# A minibinder against a DNA ligase D-like protein

The target was the DNA ligase D-like protein of Terracoccus luteus, a predicted 3'-phosphoesterase.

Target sequence: MPEPARPAFVLHDHRRPTPHFDLRLEQDGVLRSWAVPRGLPTVTRDVRLAVPVADHDLDHLTYEDRHKTVADTGWWEEESADERRIVFVLHGRRGARRYALVRTDRDWILALSRFQPD

Starting binder, 80 residues: SEEERRYFRRFVESILELAEQVGPNASVFFSLVRELIDLLESNRMDRAAERLRRRIRRAGNRREEMRELREFARELLREQ

Predicted starting complex, target first:
Amino acid sequence: MPEPARPAFVLHDHRRPTPHFDLRLEQDGVLRSWAVPRGLPTVTRDVRLAVPVADHDLDHLTYEDRHKTVADTGWWEEESADERRIVFVLHGRRGARRYALVRTDRDWILALSRFQPD
Amino acid sequence: SEEERRYFRRFVESILELAEQVGPNASVFFSLVRELIDLLESNRMDRAAERLRRRIRRAGNRREEMRELREFARELLREQ
């Protein structure tokens, strides 16, 4: 049997209705999604707001229009997860970076891991 | 537009909720201020962003800074 495909991700740069990014992770046949107004963090001390939004169908991985473009894309891998925390690696256009999504109450924060893959 | 206001409100509400939960942690505080400043500026509310900067500068300690951030967020929600 063929191995399962690596799950995809996309980071959308969304200009309307309010400028933000959307991080979408393929999981269980859909794109689980968060609005991340400031995009992915670049330093460990700078955490980002991540607001959960509706799942999207997988055809959204490459979707673009006049207000929404693909800022990054590739595949992702889950390293650990529970209902309040997902540690994962995004394999994007410029390489691999490890992150954590941590749920507070309704919303999440997105942080860059101190430990990055080689 | 109504959709623009809804998104703006949702993001401000999220910042306020995080500010209420995390307390006076220095690194989270600066991240939350940056979230709100960037939100305001991306919505062409530069004067509001400068007002927030001034209120934070005038606060005497981190506890007061967090209070100012929360109060500013609440004021924005009442206006929207």

The site combined strands of the target with their neighbouring loops. On the binder's first helix, E3, E4 and Y7 lay against target P17, F11 met a largely nonpolar patch around target A35 and V51, and the stretch from R10 to Q21 ran beside target T104 to I109. On the second helix, S31, R34, E35 and D38 faced target R38, D46, V47 and L49.

All structures and binding effects described here came from calculation rather than experiment. Each mutant was made from, and compared with, the working design, meaning the best-ranked binder up to that point. Residues belong to the binder unless marked as the target's.

## 1. F11Y

F11 rested against target H20, A35, P37 and V51. With tyrosine in its place, the mutant ranked worse. Y11 kept target P37 and reached target L49 but lost the other partners, and Q21 lost its hydrogen bond to target T104. The added hydroxyl was probably a poor match for this mostly nonpolar patch.

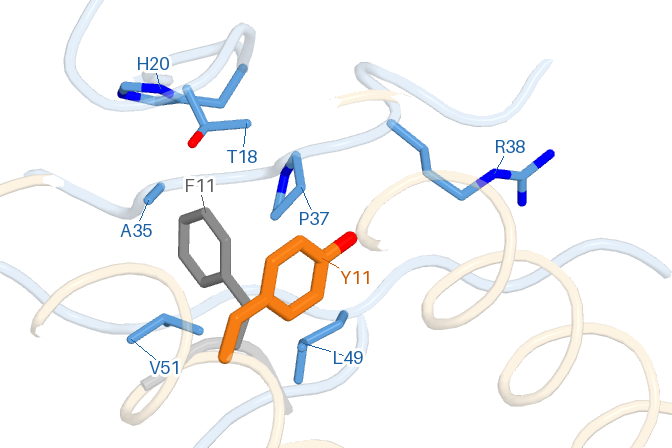
F11Y amid target H20, A35, P37, L49 and V51, with the old side chain in gray, the new one in orange and target residues in blue. Only one of the repeated predictions is pictured each time, with dashes for its possible hydrogen bonds; a bond that most other predictions lack is treated as absent in the text.

## 2. R10E

R10 touched target V51 and R106 and formed a salt bridge with target D107. Reversing its charge made the predicted affinity far lower, and no reliable bound arrangement emerged. Glutamate presumably replaced attraction to target D107 with repulsion.

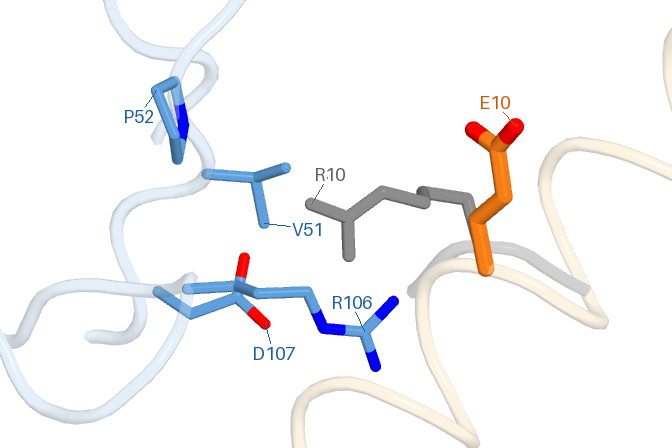
R10E beside target V51, P52, R106 and D107.

## 3. E4L

Near the start of the first helix, E4 lay against target P17. The leucine mutant ranked far worse and could not be placed on the target with confidence. Although leucine can pack well on proline, this position may favor a polar side chain; the original contact did not explain so large an effect.

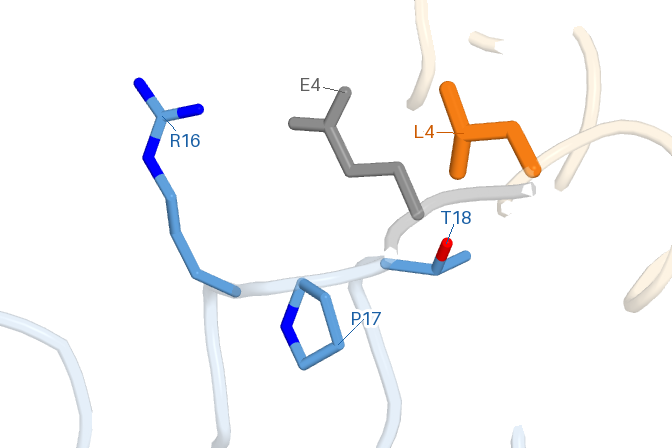
E4L, laid onto the working design's pose, near target R16, P17 and T18.

## 4. R10W

Tryptophan replaced the arginine that lay on target V51 and R106 and paired with target D107. The predicted effect was strongly negative, and the binding geometry became uncertain. As with glutamate, removal of the positive charge near target D107 was a plausible cause.

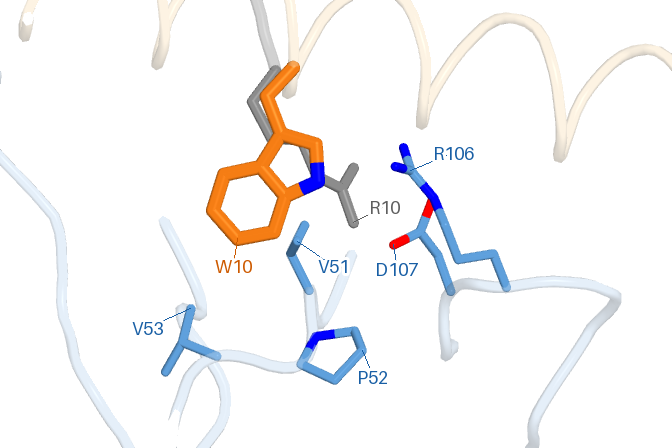
R10W with target V51, P52, V53, R106 and D107.

## 5. Y7V and R10W

This mutant combined tryptophan at position 10, the salt-bridge partner of target D107, with valine in place of Y7, which touched target P17 and H20. It ranked far lower. W10 settled on target A35, V51 and V53, while V7 touched target P17 and T18. The new packing apparently could not make up for the missing salt bridge and target H20 contact, though R10W alone had already been very costly.

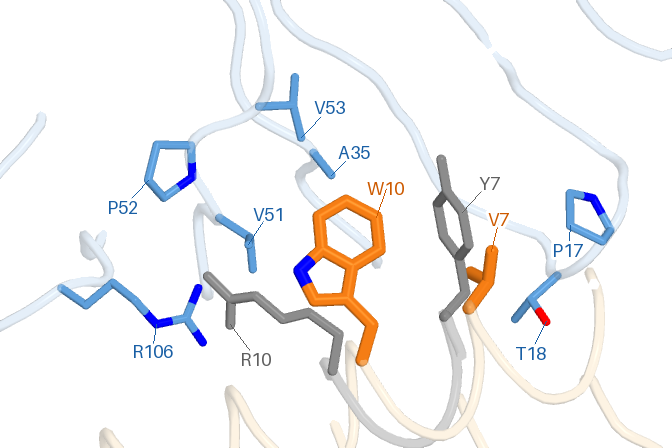
Y7V and R10W with target P17, T18, A35, V51 and V53.

## 6. E4I and L18V

Substitutions at both ends of the first helix changed E4, next to target P17, and L18, which rested on target T104 and I109. The mutant was predicted to bind far worse and gave no dependable model of the complex. Both new residues are β-branched and less suited to a helix, and valine has less reach than leucine. Either substitution could have been responsible.

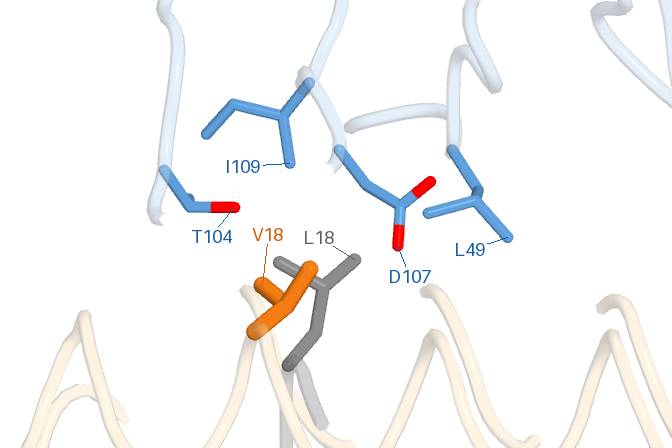
L18V near target L49, T104, D107 and I109.

## 7. F8R

F8, on the first helix, only grazed target T18. Arginine here ranked worse. R8 found no lasting partner on the target, while F11 exchanged target H20 for target L49 and R10 left target V51. The effect was probably indirect, with F8 helping to position its neighbours.

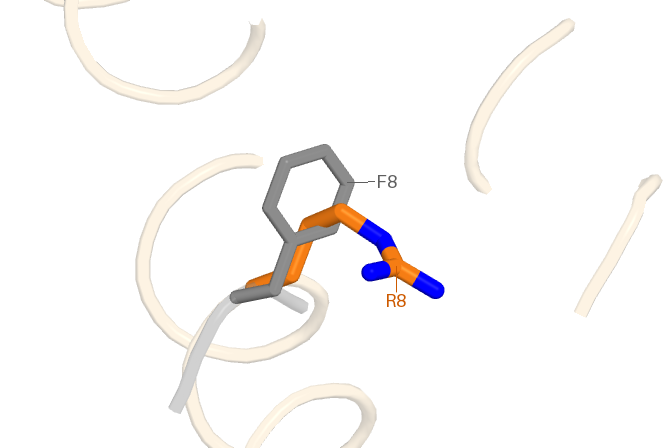
F8R, with no target residue close enough to be drawn.

## 8. E17R

Further along the first helix, E17 lay against target R106 and close to the acidic target D107. With arginine here, predicted affinity was higher, and the mutant became the working design.

R17 formed a salt bridge with target D107, which L18 now touched as well. R10 gave up its own bridge to that residue and its contact with target V51. Turning repulsion into attraction at target D107 seemed to outweigh both these losses and the like charge of target R106 nearby.

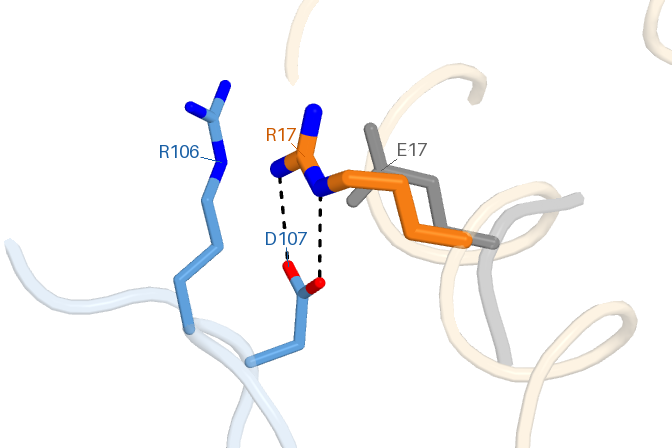
E17R beside target R106 and D107.

## 9. R34A

On the second helix, R34 leaned against the similarly charged target R38. Trimming it to alanine left the ranking about the same, and the substitution was not kept. A34 scarcely reached target R38, whose salt bridge passed from D38 to E35, and S42 left target P19. Relief of repulsion may have been offset by lost packing.

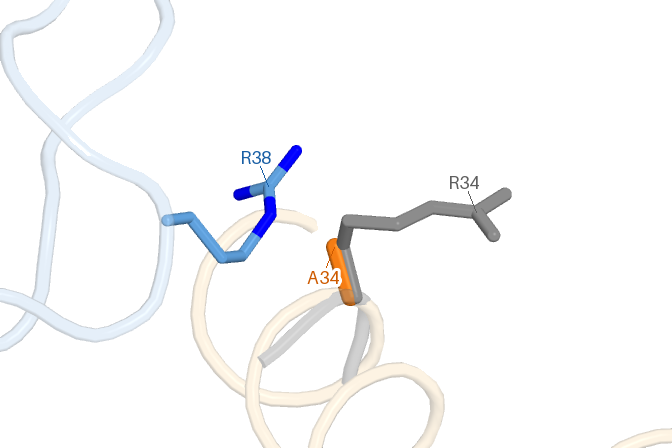
R34A beside target R38.

## 10. R10Y and E35D

In the working design, R10 made a hydrogen bond to the backbone of target P52. On the second helix, E35 touched target R38 and L49 and bonded to the latter's backbone. Substituting tyrosine and aspartate, respectively, gave a far lower predicted affinity.

Y10 retained the backbone bond and touched target V51. D35 formed a salt bridge with target R38 but lost its hold on target L49, and S31 lost its hydrogen bond to target D46. The shorter acid may have loosened the second helix, although its share could not be separated from that of R10Y.

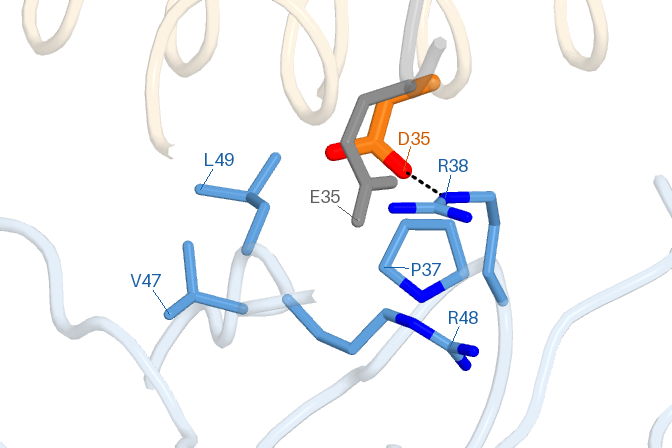
E35D with target P37, R38, V47, R48 and L49.

## 11. Q21K

Q21, late in the first helix, made hydrogen bonds to target T104 and the backbone of target D105. The predicted effect of lysine was roughly neutral, and glutamine stayed. K21 merely brushed target D105, which suggested that these peripheral bonds contributed little.

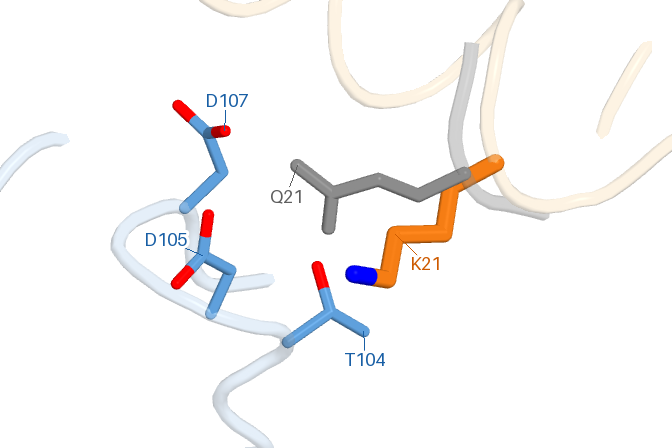
Q21K near target T104, D105 and D107.

## 12. Y7E

The ring of Y7 lay against target P17 and H20. The glutamate mutant was predicted to bind worse. E7 touched target P17 and T18 and bonded to the latter's backbone, but, like valine earlier, it did not reach target H20. Aromatic packing on that histidine was probably worth more than the new hydrogen bond.

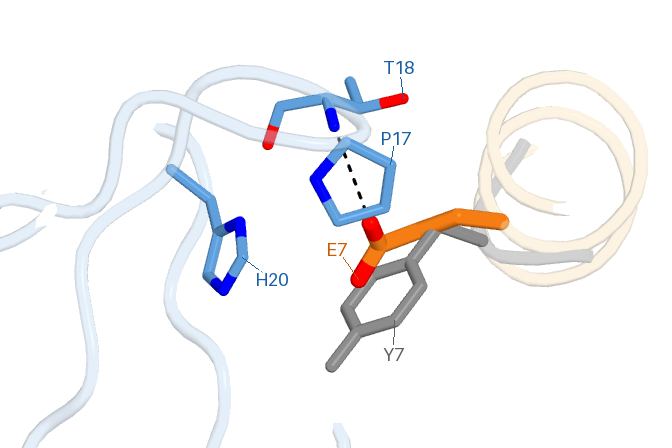
Y7E with target P17, T18 and H20.

## 13. R10W with R17 present

Tryptophan again replaced R10, which by now was bonded to the backbone of target P52. The mutant ranked lower. W10 lay on target A35, V51 and V53 without that bond, and R17 no longer packed against target D107, though their salt bridge remained. The penalty was milder than in the starting design, perhaps because position 10 no longer supplied the partner for target D107.

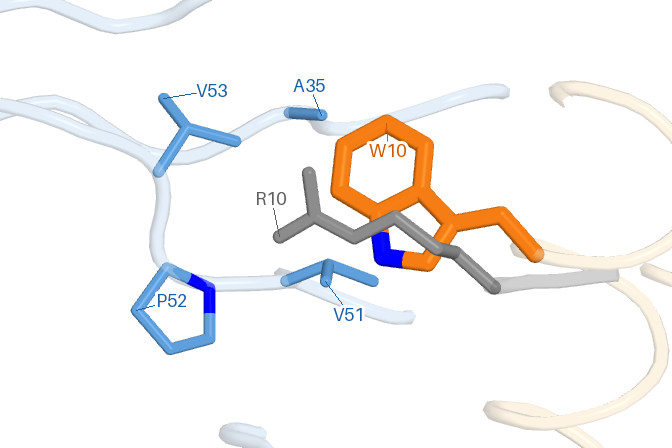
R10W with target A35, V51, P52 and V53.

## 14. S14Y and R17S

S14 touched target L49 and made a hydrogen bond to target D107, the salt-bridge partner of R17. With tyrosine at 14 and serine at 17, the mutant ranked far worse, and its placement on the target was unresolved. The bulky ring may have crowded the interface, and serine could not replace the arginine's charge, but neither substitution was tested alone.

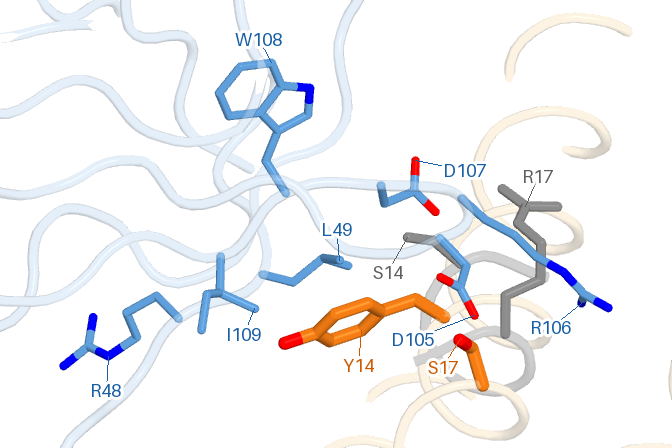
S14Y and R17S near target L49, R106, D107 and I109.

## 15. E4R and Q80N

E4 touched target P17, whereas Q80, at the binder's C terminus, had no persistent contact with the target. With arginine and asparagine in their places, the mutant was predicted to bind better, and both substitutions joined E17R in the working design.

R4 stayed against target P17 and added a hydrogen bond to its backbone, while F11 gained contact with target T18. Arginine can donate such a bond, unlike the glutamate, leucine and isoleucine seen at this position. That made E4R the likelier contributor, although a role for Q80N was not excluded.

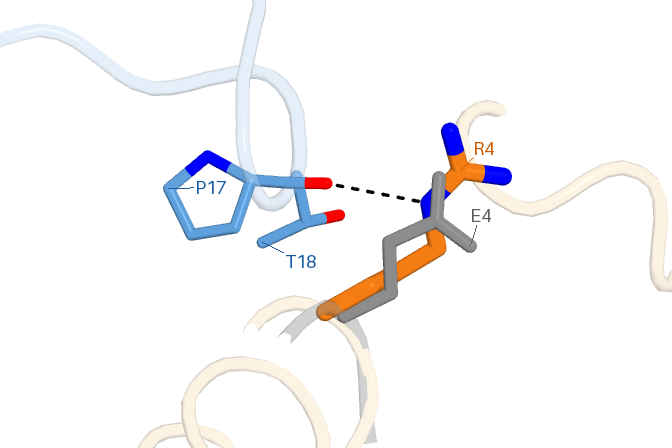
E4R beside target P17 and T18.

## 16. R17A and V28D

R17 lay against target R106 and D107 and formed a salt bridge with the latter, while V28, on the second helix, only skimmed target V47. Replacing them with alanine and aspartate had a strongly negative predicted effect.

A17 retained only target R106, and D28 made no stable contact. I15 also left target L49, L18 left target D107, and Q21 lost its bond to target T104. Loss of the salt bridge was a likely cause, but an acid at a formerly nonpolar position could also have contributed.

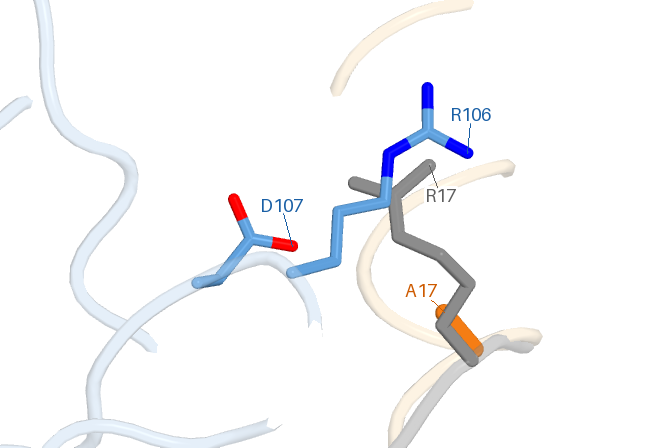
R17A beside target R106 and D107.

## The resulting design

The best design was mutant 15, which carried E4R, E17R and Q80N. It ranked far better than the starting binder, and its interface was predicted with confidence.

Final sequence: SEERRRYFRRFVESILRLAEQVGPNASVFFSLVRELIDLLESNRMDRAAERLRRRIRRAGNRREEMRELREFARELLREN

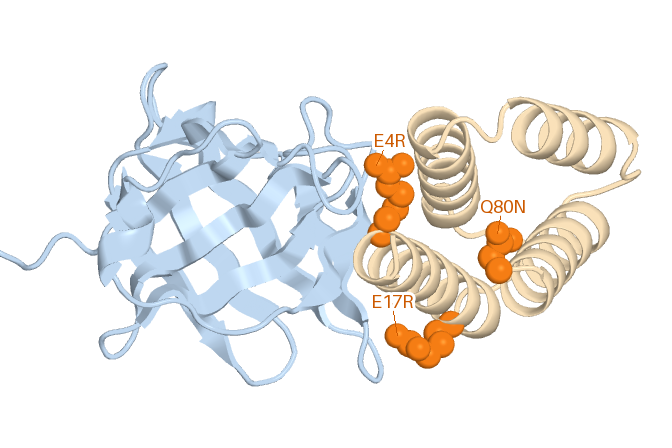
The whole final complex, with the target in pale blue, the binder in pale orange and the side chains changed by E4R, E17R and Q80N as orange spheres.

## What the target wants from a binder

The predictions favored a positive partner for target D107, best supplied by arginine at 17, with a small hydrogen-bonding serine at 14 and leucine at 18 alongside. They also favored aromatic packing around target H20, with tyrosine at 7 and phenylalanine at 11, apparently supported by F8. Arginine remained the preferred residue at 10 even without its salt bridge, and arginine at 4, tested only with Q80N, offered a hydrogen bond to the backbone of target P17. On the second helix, the best design kept S31 and E35 bonded to the backbone of target V47 and L49. Positions 21 and 34 each tolerated the one substitution tried.

The predictions disfavored aliphatic residues at 4, acids at 7 or 10, arginine at 8, tryptophan at 10 and an added hydroxyl at 11. On the weaker evidence of paired substitutions, they also argued against bulk at 14, an acid at 28 and shorter side chains at 17, 18 or 35.